Target, a bacterial iron-only hydrogenase system regulator (possibly just one domain): MNRRIGVIGIVIEEPRLVSEKVNAIISQHGDIVLGRMGIPRPEYQVGVVSLIIEGTTDEIGSLTGRLGNIPGVTVKSALTTKTLQKEQDHD

Starting binder, a 92-residue miniprotein: DDATIEVERVNDPAEVLERIIEFAEANGLSPEAIDLIVEFFRILAEAAGGATEATIIAERDSRGNPRRLRVEFPDEEDGSVYFLELIARNRQ

Here is the predicted structure of the unmutated complex.
């Protein structure tokens, strides 16, 4: 199974209105989300969330596609250009 | 449902980072994933104004296995928080 690691940046306009849906979608993809980081910017009435992810291209695409379909949510990803392999030559 | 939650204040960033790395290693994350998590912690700490005191929230399942680790630096102006949250995967 070829996995990619990276980050997804999420900007949420009017987070009081859409945060429940955003959080639900993230929870449904919990198997690829290693962590998330939030930095408050209340002066602009936006929420900024970063996700640290590791998953297949299909899993990552499902997450970003579903988030990006929400009005007022902007999603950008930065992924490795290589597929990560979990093999190690250790003895 | 039977998860336990422990809350701890830690005023040493190196200790907070050690807790983050221990959680990530226990969850079997790759070295590349751990490096990325470390960079997120550094960004978070700088965004929080170089704060050295963090709240660590550790959640375990009913068997005592780590399930979630959350690190918060509170923003006193409106009660919102700078946070990094790690989530255990495939803990079955």
């Amino acid at each position: 199974m070829n996995r990619r690691i990276g980050v997804i940046g999420i900007v949420i306009e009017e987070p009081r209105l859409v945060s429940e849906k955003v959080n639900a979608i993230i929870s449904q993809h919990g198997d690829i989300v290693l962590g998330r980081m939030g930095i408050p910017r209340p002066e602009y009435q936006v929420g900024v969330v970063s996700l640290i992810i590791e998953g297949t291209t299909d899993e990552i695409g499902s997450l970003t596609g579903r988030l990006g379909n929400i009005p007022g949510v902007t999603v950008k990803s930065a992924l490795t250009t290589k597929t990560l392999q979990k093999e190690q030559d250790h003895d | 449902d039977d998860a336990t939650i422990e809350v701890e204040r830690v005023n040493d960033p190196a200790e907070v980072l050690e807790r983050i790395i221990e959680f990530a290693e226990a969850n079997g994350l790759s070295p590349e994933a751990i490096d990325l998590i470390v960079e997120f912690f550094r960004i978070l700490a700088e965004a929080a104004g170089g704060a050295t005191e963090a709240t660590i929230i550790a959640e375990r399942d009913s068997r005592g296995n780590p399930r979630r680790l959350r690190v918060e630096f509170p923003d006193e102006e409106d009660g919102s928080v700078y946070f990094l949250e790690l989530i255990a995967r495939n803990r079955q």

The target site is largely β-sheet, including a stretch from Leu34 to Pro40 and strands bearing Ile5, Val7, Ser50 and Ile52, with helical Pro42 nearby. All structures and effects here come from a prediction model, and real binding may differ.

Every mutation is in the binder, and each variant is built on and compared with the incumbent, the best design so far. We begin with the starting binder, which the model cannot place reliably on the target.

Q: Do p.Leu29Tyr, p.Val81Ile, p.Tyr82Val and p.Phe83Tyr together bring a gain of affinity?

A: No, predicted affinity is about unchanged, and the incumbent stays. Position 29 lies in a loop and the others in the binder's fourth strand. Reshuffling these hydrophobic and aromatic side chains leaves the docking uncertain.

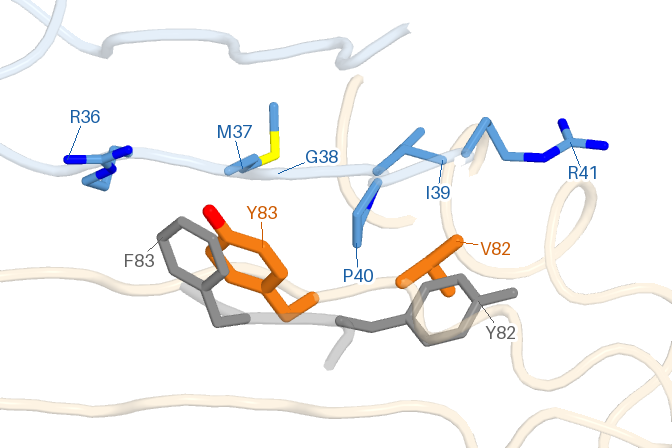
p.Phe83Tyr and p.Tyr82Val beside target Arg36 to Arg41, with old side chains gray, new ones orange and target residues blue. Each close-up shows one of several predicted models, with close polar atoms joined by dashes; some don't hold up in repeat predictions, and the text doesn't count them.

Q: Is binding diminished in the variant carrying p.Ala33Val, p.Phe40Lys, p.Tyr82Phe and p.Glu85Pro?

A: Yes, predicted binding is diminished. The second helix gains a charge at 40, and the fourth strand gains a proline, which lacks a backbone NH for strand pairing. Either could hurt, but without a dependable complex this is conjecture.

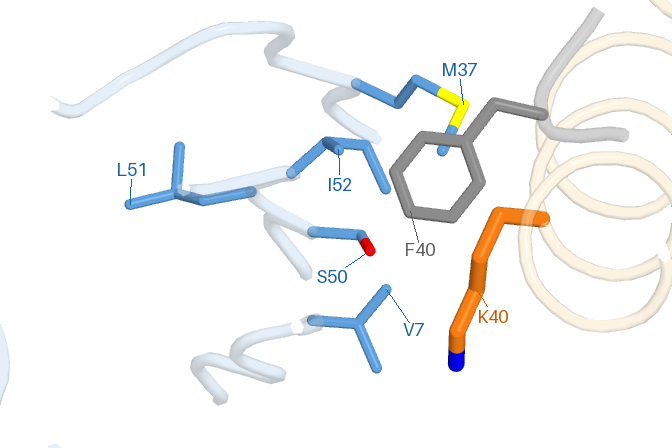
p.Phe40Lys near target Val7, Met37, Ser50 and Ile52.

Q: Frankly, are p.Ile43Thr and p.Glu85Arg bad news for binding?

A: Yes, binding is expected to suffer. The second helix loses hydrophobic surface and a charge on the fourth strand is reversed. Neither design docks convincingly, so contacts cannot say which matters.

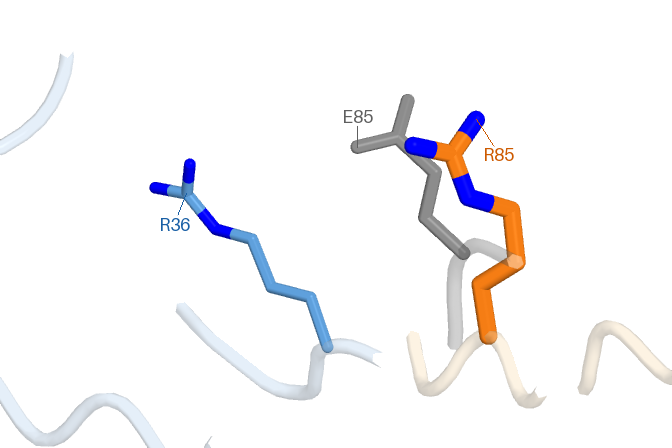
p.Glu85Arg beside target Arg36.

Q: Would p.Glu32Asp, p.Leu36Tyr and p.Leu86Asn be worth keeping?

A: No, modelled binding declines. An acid shortens and a leucine becomes aromatic in the second helix, while a strand leucine turns polar. The binding geometry remains unresolved, as does the cause.

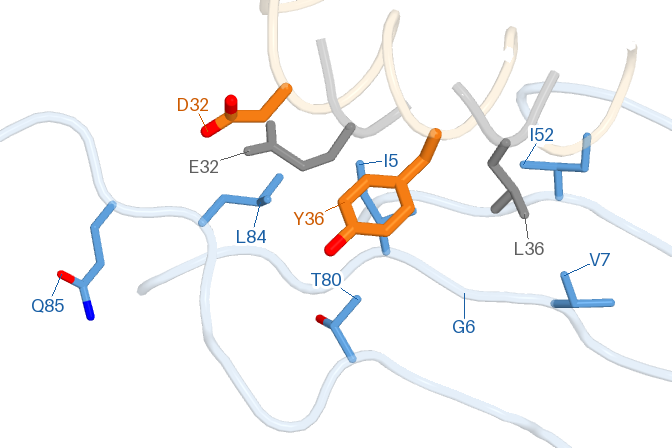
p.Leu36Tyr and p.Glu32Asp near target Ile5, Gly6, Val7 and Ile52.

Q: If p.Leu36Arg, p.Asp78His and p.Phe83Leu were the only differences from the incumbent, would binding remain the same?

A: No, it is predicted to decrease. These mutations touch the second helix, a loop and the fourth strand, and again yield no trustworthy placement. Both variants replacing Leu36 have lost ground, though neither isolates it.

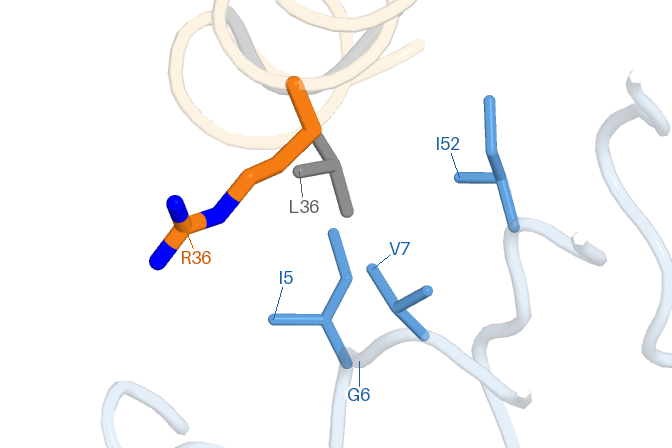
p.Leu36Arg near target Ile5, Gly6, Val7 and Ile52.

Q: Should the variant with p.Tyr82Leu, p.Phe83Thr and p.Arg89Lys bind worse than the incumbent?

A: No, it is expected to bind about as well, so the incumbent stays. Smaller side chains replace the fourth strand's aromatic pair, and loop position 89 remains positive. The model still cannot settle on an orientation.

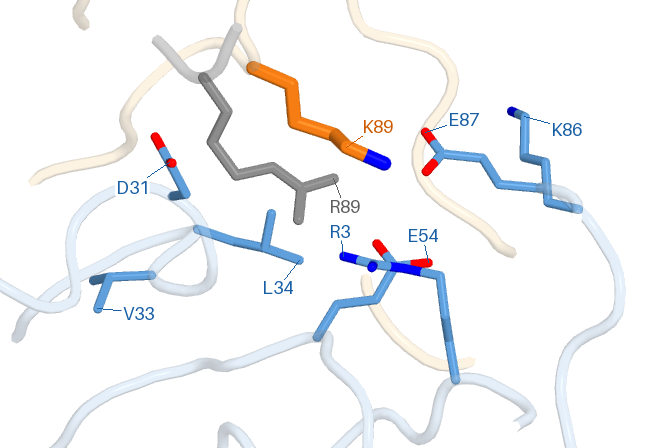
p.Arg89Lys near target Arg3, Leu34, Glu54 and Lys86.

Q: Are p.Ala33Ser and p.Phe40Tyr a gain-of-affinity pair?

A: No, computed affinity hardly moves. Each adds a hydroxyl to the second helix, but no reliable interface emerges, and neither is carried forward.

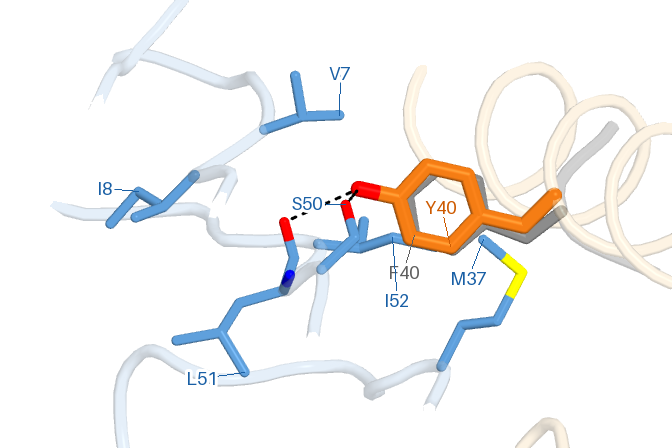
p.Phe40Tyr near target Val7, Met37, Ser50 and Ile52.

Q: Is binding diminished by p.Leu29Met, p.Leu44Gln, p.Asp75Asn and p.Glu85Asn?

A: Yes, in the prediction it is. A loop leucine becomes methionine, a helix leucine turns polar, and the third and fourth strands each lose a negative charge. With docking still uncertain, no contact explains the decline.

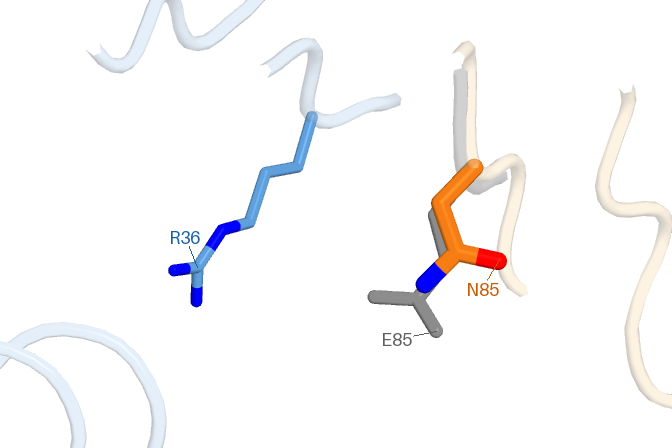
p.Glu85Asn beside target Arg36.

Q: Plainly put, do p.Phe40His, p.Ile87Tyr and p.Arg89Lys spell trouble for binding?

A: No, predicted binding rises greatly, and this variant becomes the incumbent. A defined interface appears where there was none. His40, on the second helix, nestles against target Val7, Met37 and Ile52 and hydrogen-bonds to target Ser50. Tyr87, on the fourth strand, rests on target Val33 and Gly35, while its backbone pairs with that of target Leu34. Lys89 makes no lasting contact.

Histidine plausibly suits a greasy patch containing a hydroxyl, since its compact ring can both pack and hydrogen-bond. The variants with lysine or the larger tyrosine at 40 never docked reliably. Still, the gain belongs to the three mutations together.

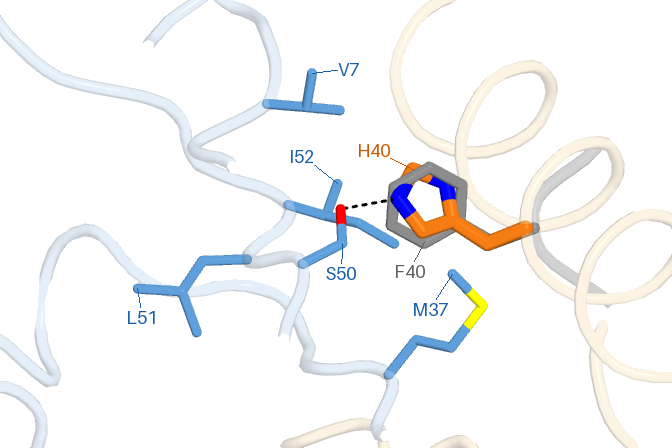
p.Phe40His among target Val7, Met37, Ser50 and Ile52.

Q: If adopted, would p.Phe41Leu and p.Val81Ile earn their place?

A: No, modelled binding declines. Helix position 41 has no sustained target contact either way, and strand position 81 only grazes target Gly38 and Pro40 before and after. These contacts do not explain the loss; altered packing within the binder is one possibility.

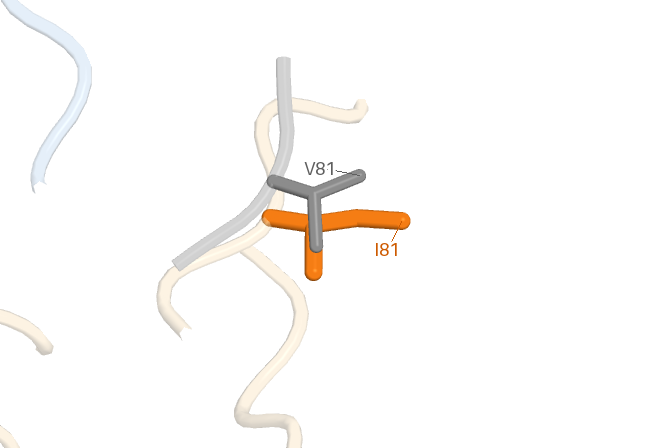
p.Val81Ile, with no target residue close enough to draw.

Q: With only p.Asp78Thr and p.Tyr82Leu changed, would binding stay the same?

A: No, it is predicted to increase, giving a new incumbent. Loop residue Asp78 merely brushed target Pro42, whereas Thr78 sits against it. On the fourth strand, Leu82 keeps the tyrosine's contact with target Ile39 but gives up target Pro40. An uncharged, methyl-bearing threonine may suit a proline ring better than a carboxylate does, although the two mutations are not separated.

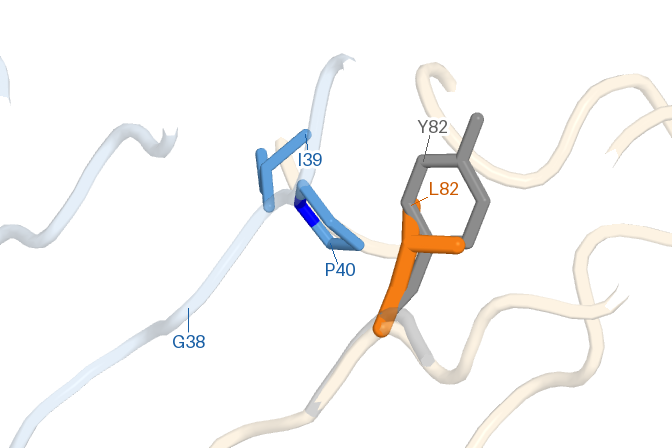
p.Tyr82Leu beside target Gly38, Ile39 and Pro40.

Q: Should the variant with p.Glu6Asp, p.Ala33Val, p.Ile37Ala and p.Phe83Thr bind worse than the incumbent?

A: No, it is expected to bind better, and it takes over with all four mutations. In the second helix, Val33 fits against target Ile5 and Leu34, which alanine scarcely reached, while Ala37 largely withdraws from target Ile52. Thr83 surrenders the phenylalanine's packing along target Arg36 to Gly38, but keeps the backbone pairing with Gly38 and adds a side-chain hydrogen bond to that backbone. Asp6, in the first strand, stays clear of the target, like the glutamate before it.

Meanwhile, binder Tyr87 gains target Leu34 and binder Leu36 loses target Ile5, suggesting that the binder settles a little differently. Val33 and Thr83 each appeared earlier in variants that did not improve, so any benefit may depend on an established interface.

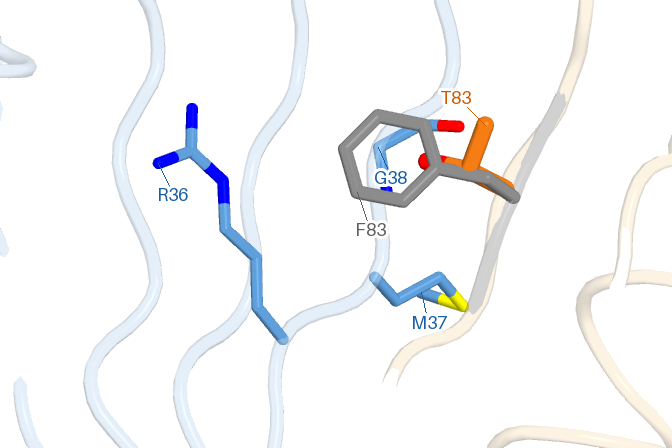
p.Phe83Thr beside target Arg36, Met37 and Gly38.

Q: Are p.Leu36Ile and p.Leu84Tyr gain-of-affinity substitutions?

A: No, predicted affinity falls sharply. Helical Leu36 covered target Gly6, Val7 and Ile52, but isoleucine reaches only Ile52. Strand residue Leu84 lay against target Met37, whereas tyrosine just skims Arg36 and Met37. Binder Glu32 also leaves target Ile5, and the incumbent's salt bridge from Lys89 to target Glu54 breaks. New packing of His40 against target Ser50 and Leu51 does not compensate.

Shape seems important here: isoleucine branches closer to the backbone than leucine, and tyrosine is bulkier. Either could disturb a snug fit.

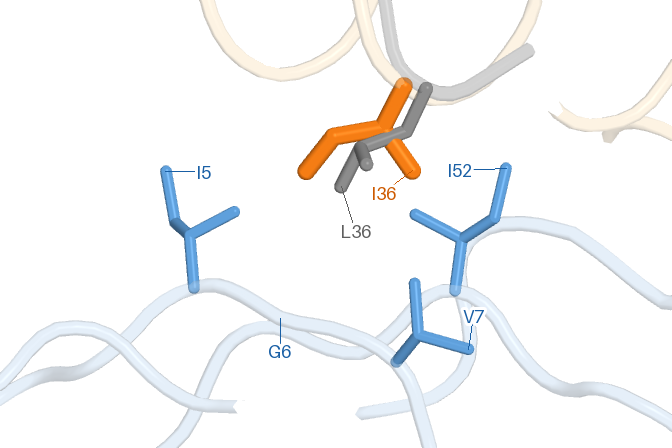
p.Leu36Ile near target Ile5, Gly6, Val7 and Ile52.

Q: Is binding diminished in the variant with p.Leu29Met, p.Ser80Ala and p.Val81Ile?

A: No, modelled binding is about the same, and the incumbent stays. Met29 loosens the loop's hold on target Leu34. On the fourth strand, Ala80 adds target Pro42 to the serine's contact with Pro40, Leu82 regains Pro40, and position 81 remains marginal. Small gains and losses may cancel.

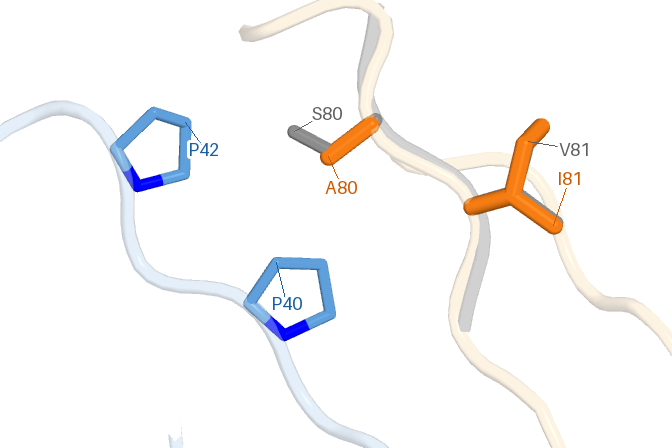
p.Ser80Ala and p.Val81Ile near target Pro40 and Pro42.

Q: Honestly, are p.Ser80Ala, p.Val81Ile and p.Thr83Tyr bad news?

A: No, the predicted news is neutral, and none is kept. Positions 80 to 82 behave as in the previous variant. Tyr83 trades the threonine's side-chain bond to target Gly38 for a hydrogen bond to target Arg36 and packing along Arg36 to Gly38. Backbone pairing survives with phenylalanine, threonine or tyrosine, which may explain this position's apparent tolerance.

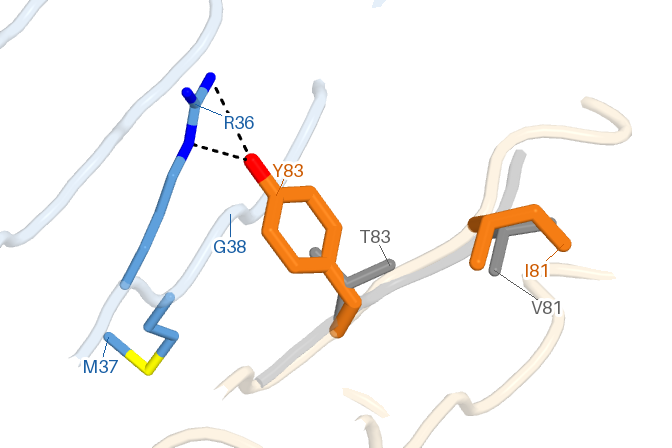
p.Thr83Tyr and p.Val81Ile, with target Arg36, Met37 and Gly38.

Q: Would p.Ala47Gly and p.Ser80Gln be worth adopting?

A: No, computed binding declines. Ala47, in the second helix, touched target Ile39, and glycine loses that contact. Gln80 reaches target Pro42 as well as Pro40, but binder Thr78 loses Pro42. The missing methyl group, glycine's poor helix propensity or displacement of Thr78 could each contribute.

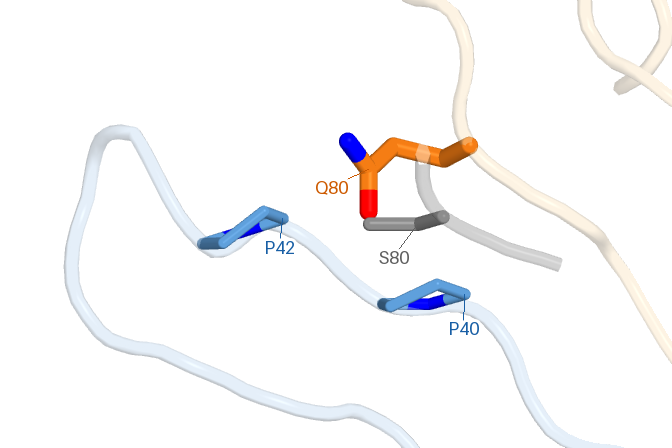
p.Ser80Gln near target Pro40 and Pro42.

The best design overall, predicted to bind far better than the start and with a confidently modelled interface, is the twelfth variant. It carries p.Glu6Asp, p.Ala33Val, p.Ile37Ala, p.Phe40His, p.Asp78Thr, p.Tyr82Leu, p.Phe83Thr, p.Ile87Tyr and p.Arg89Lys.

Its sequence: DDATIDVERVNDPAEVLERIIEFAEANGLSPEVIDLAVEHFRILAEAAGGATEATIIAERDSRGNPRRLRVEFPDEETGSVLTLELYAKNRQ

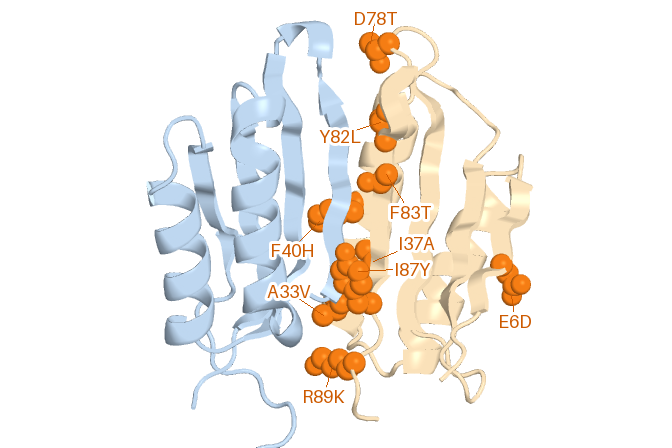
The whole final complex, with the target pale blue, the binder pale orange and side chains that differ from the start as orange spheres.

For this target, the predictions favor a binder that pairs a strand with the target's sheet and lays a helix across its hydrophobic face. Binder Thr83, Glu85 and Tyr87 make backbone hydrogen bonds with target Gly38, Arg36 and Leu34, respectively. Position 83 appears to accept threonine or tyrosine, while the ring at 87 covers target Val33 to Arg36.

On the helix, the favored set is valine at 33 against target Ile5 and Leu34, leucine at 36 over target Gly6, Val7 and Ile52, and histidine at 40 to combine packing with a bond to target Ser50. Aliphatic binder residues Ile43, Leu44 and Leu84 surround target Met37, while Ala47 and Leu82 meet target Ile39. At the margins, small uncharged side chains at 78 and 80 meet target Pro42 and Pro40, and Lys89 pairs with target Glu54 despite the nearby positive charges of target Arg3 and Lys86.

The predictions argue against reshaping Leu36 and Leu84, making 43 or 44 polar, putting glycine at 47, or replacing Phe41 or Glu85. Each warning comes from variants with several mutations, so it marks a risk without proving an individual cause.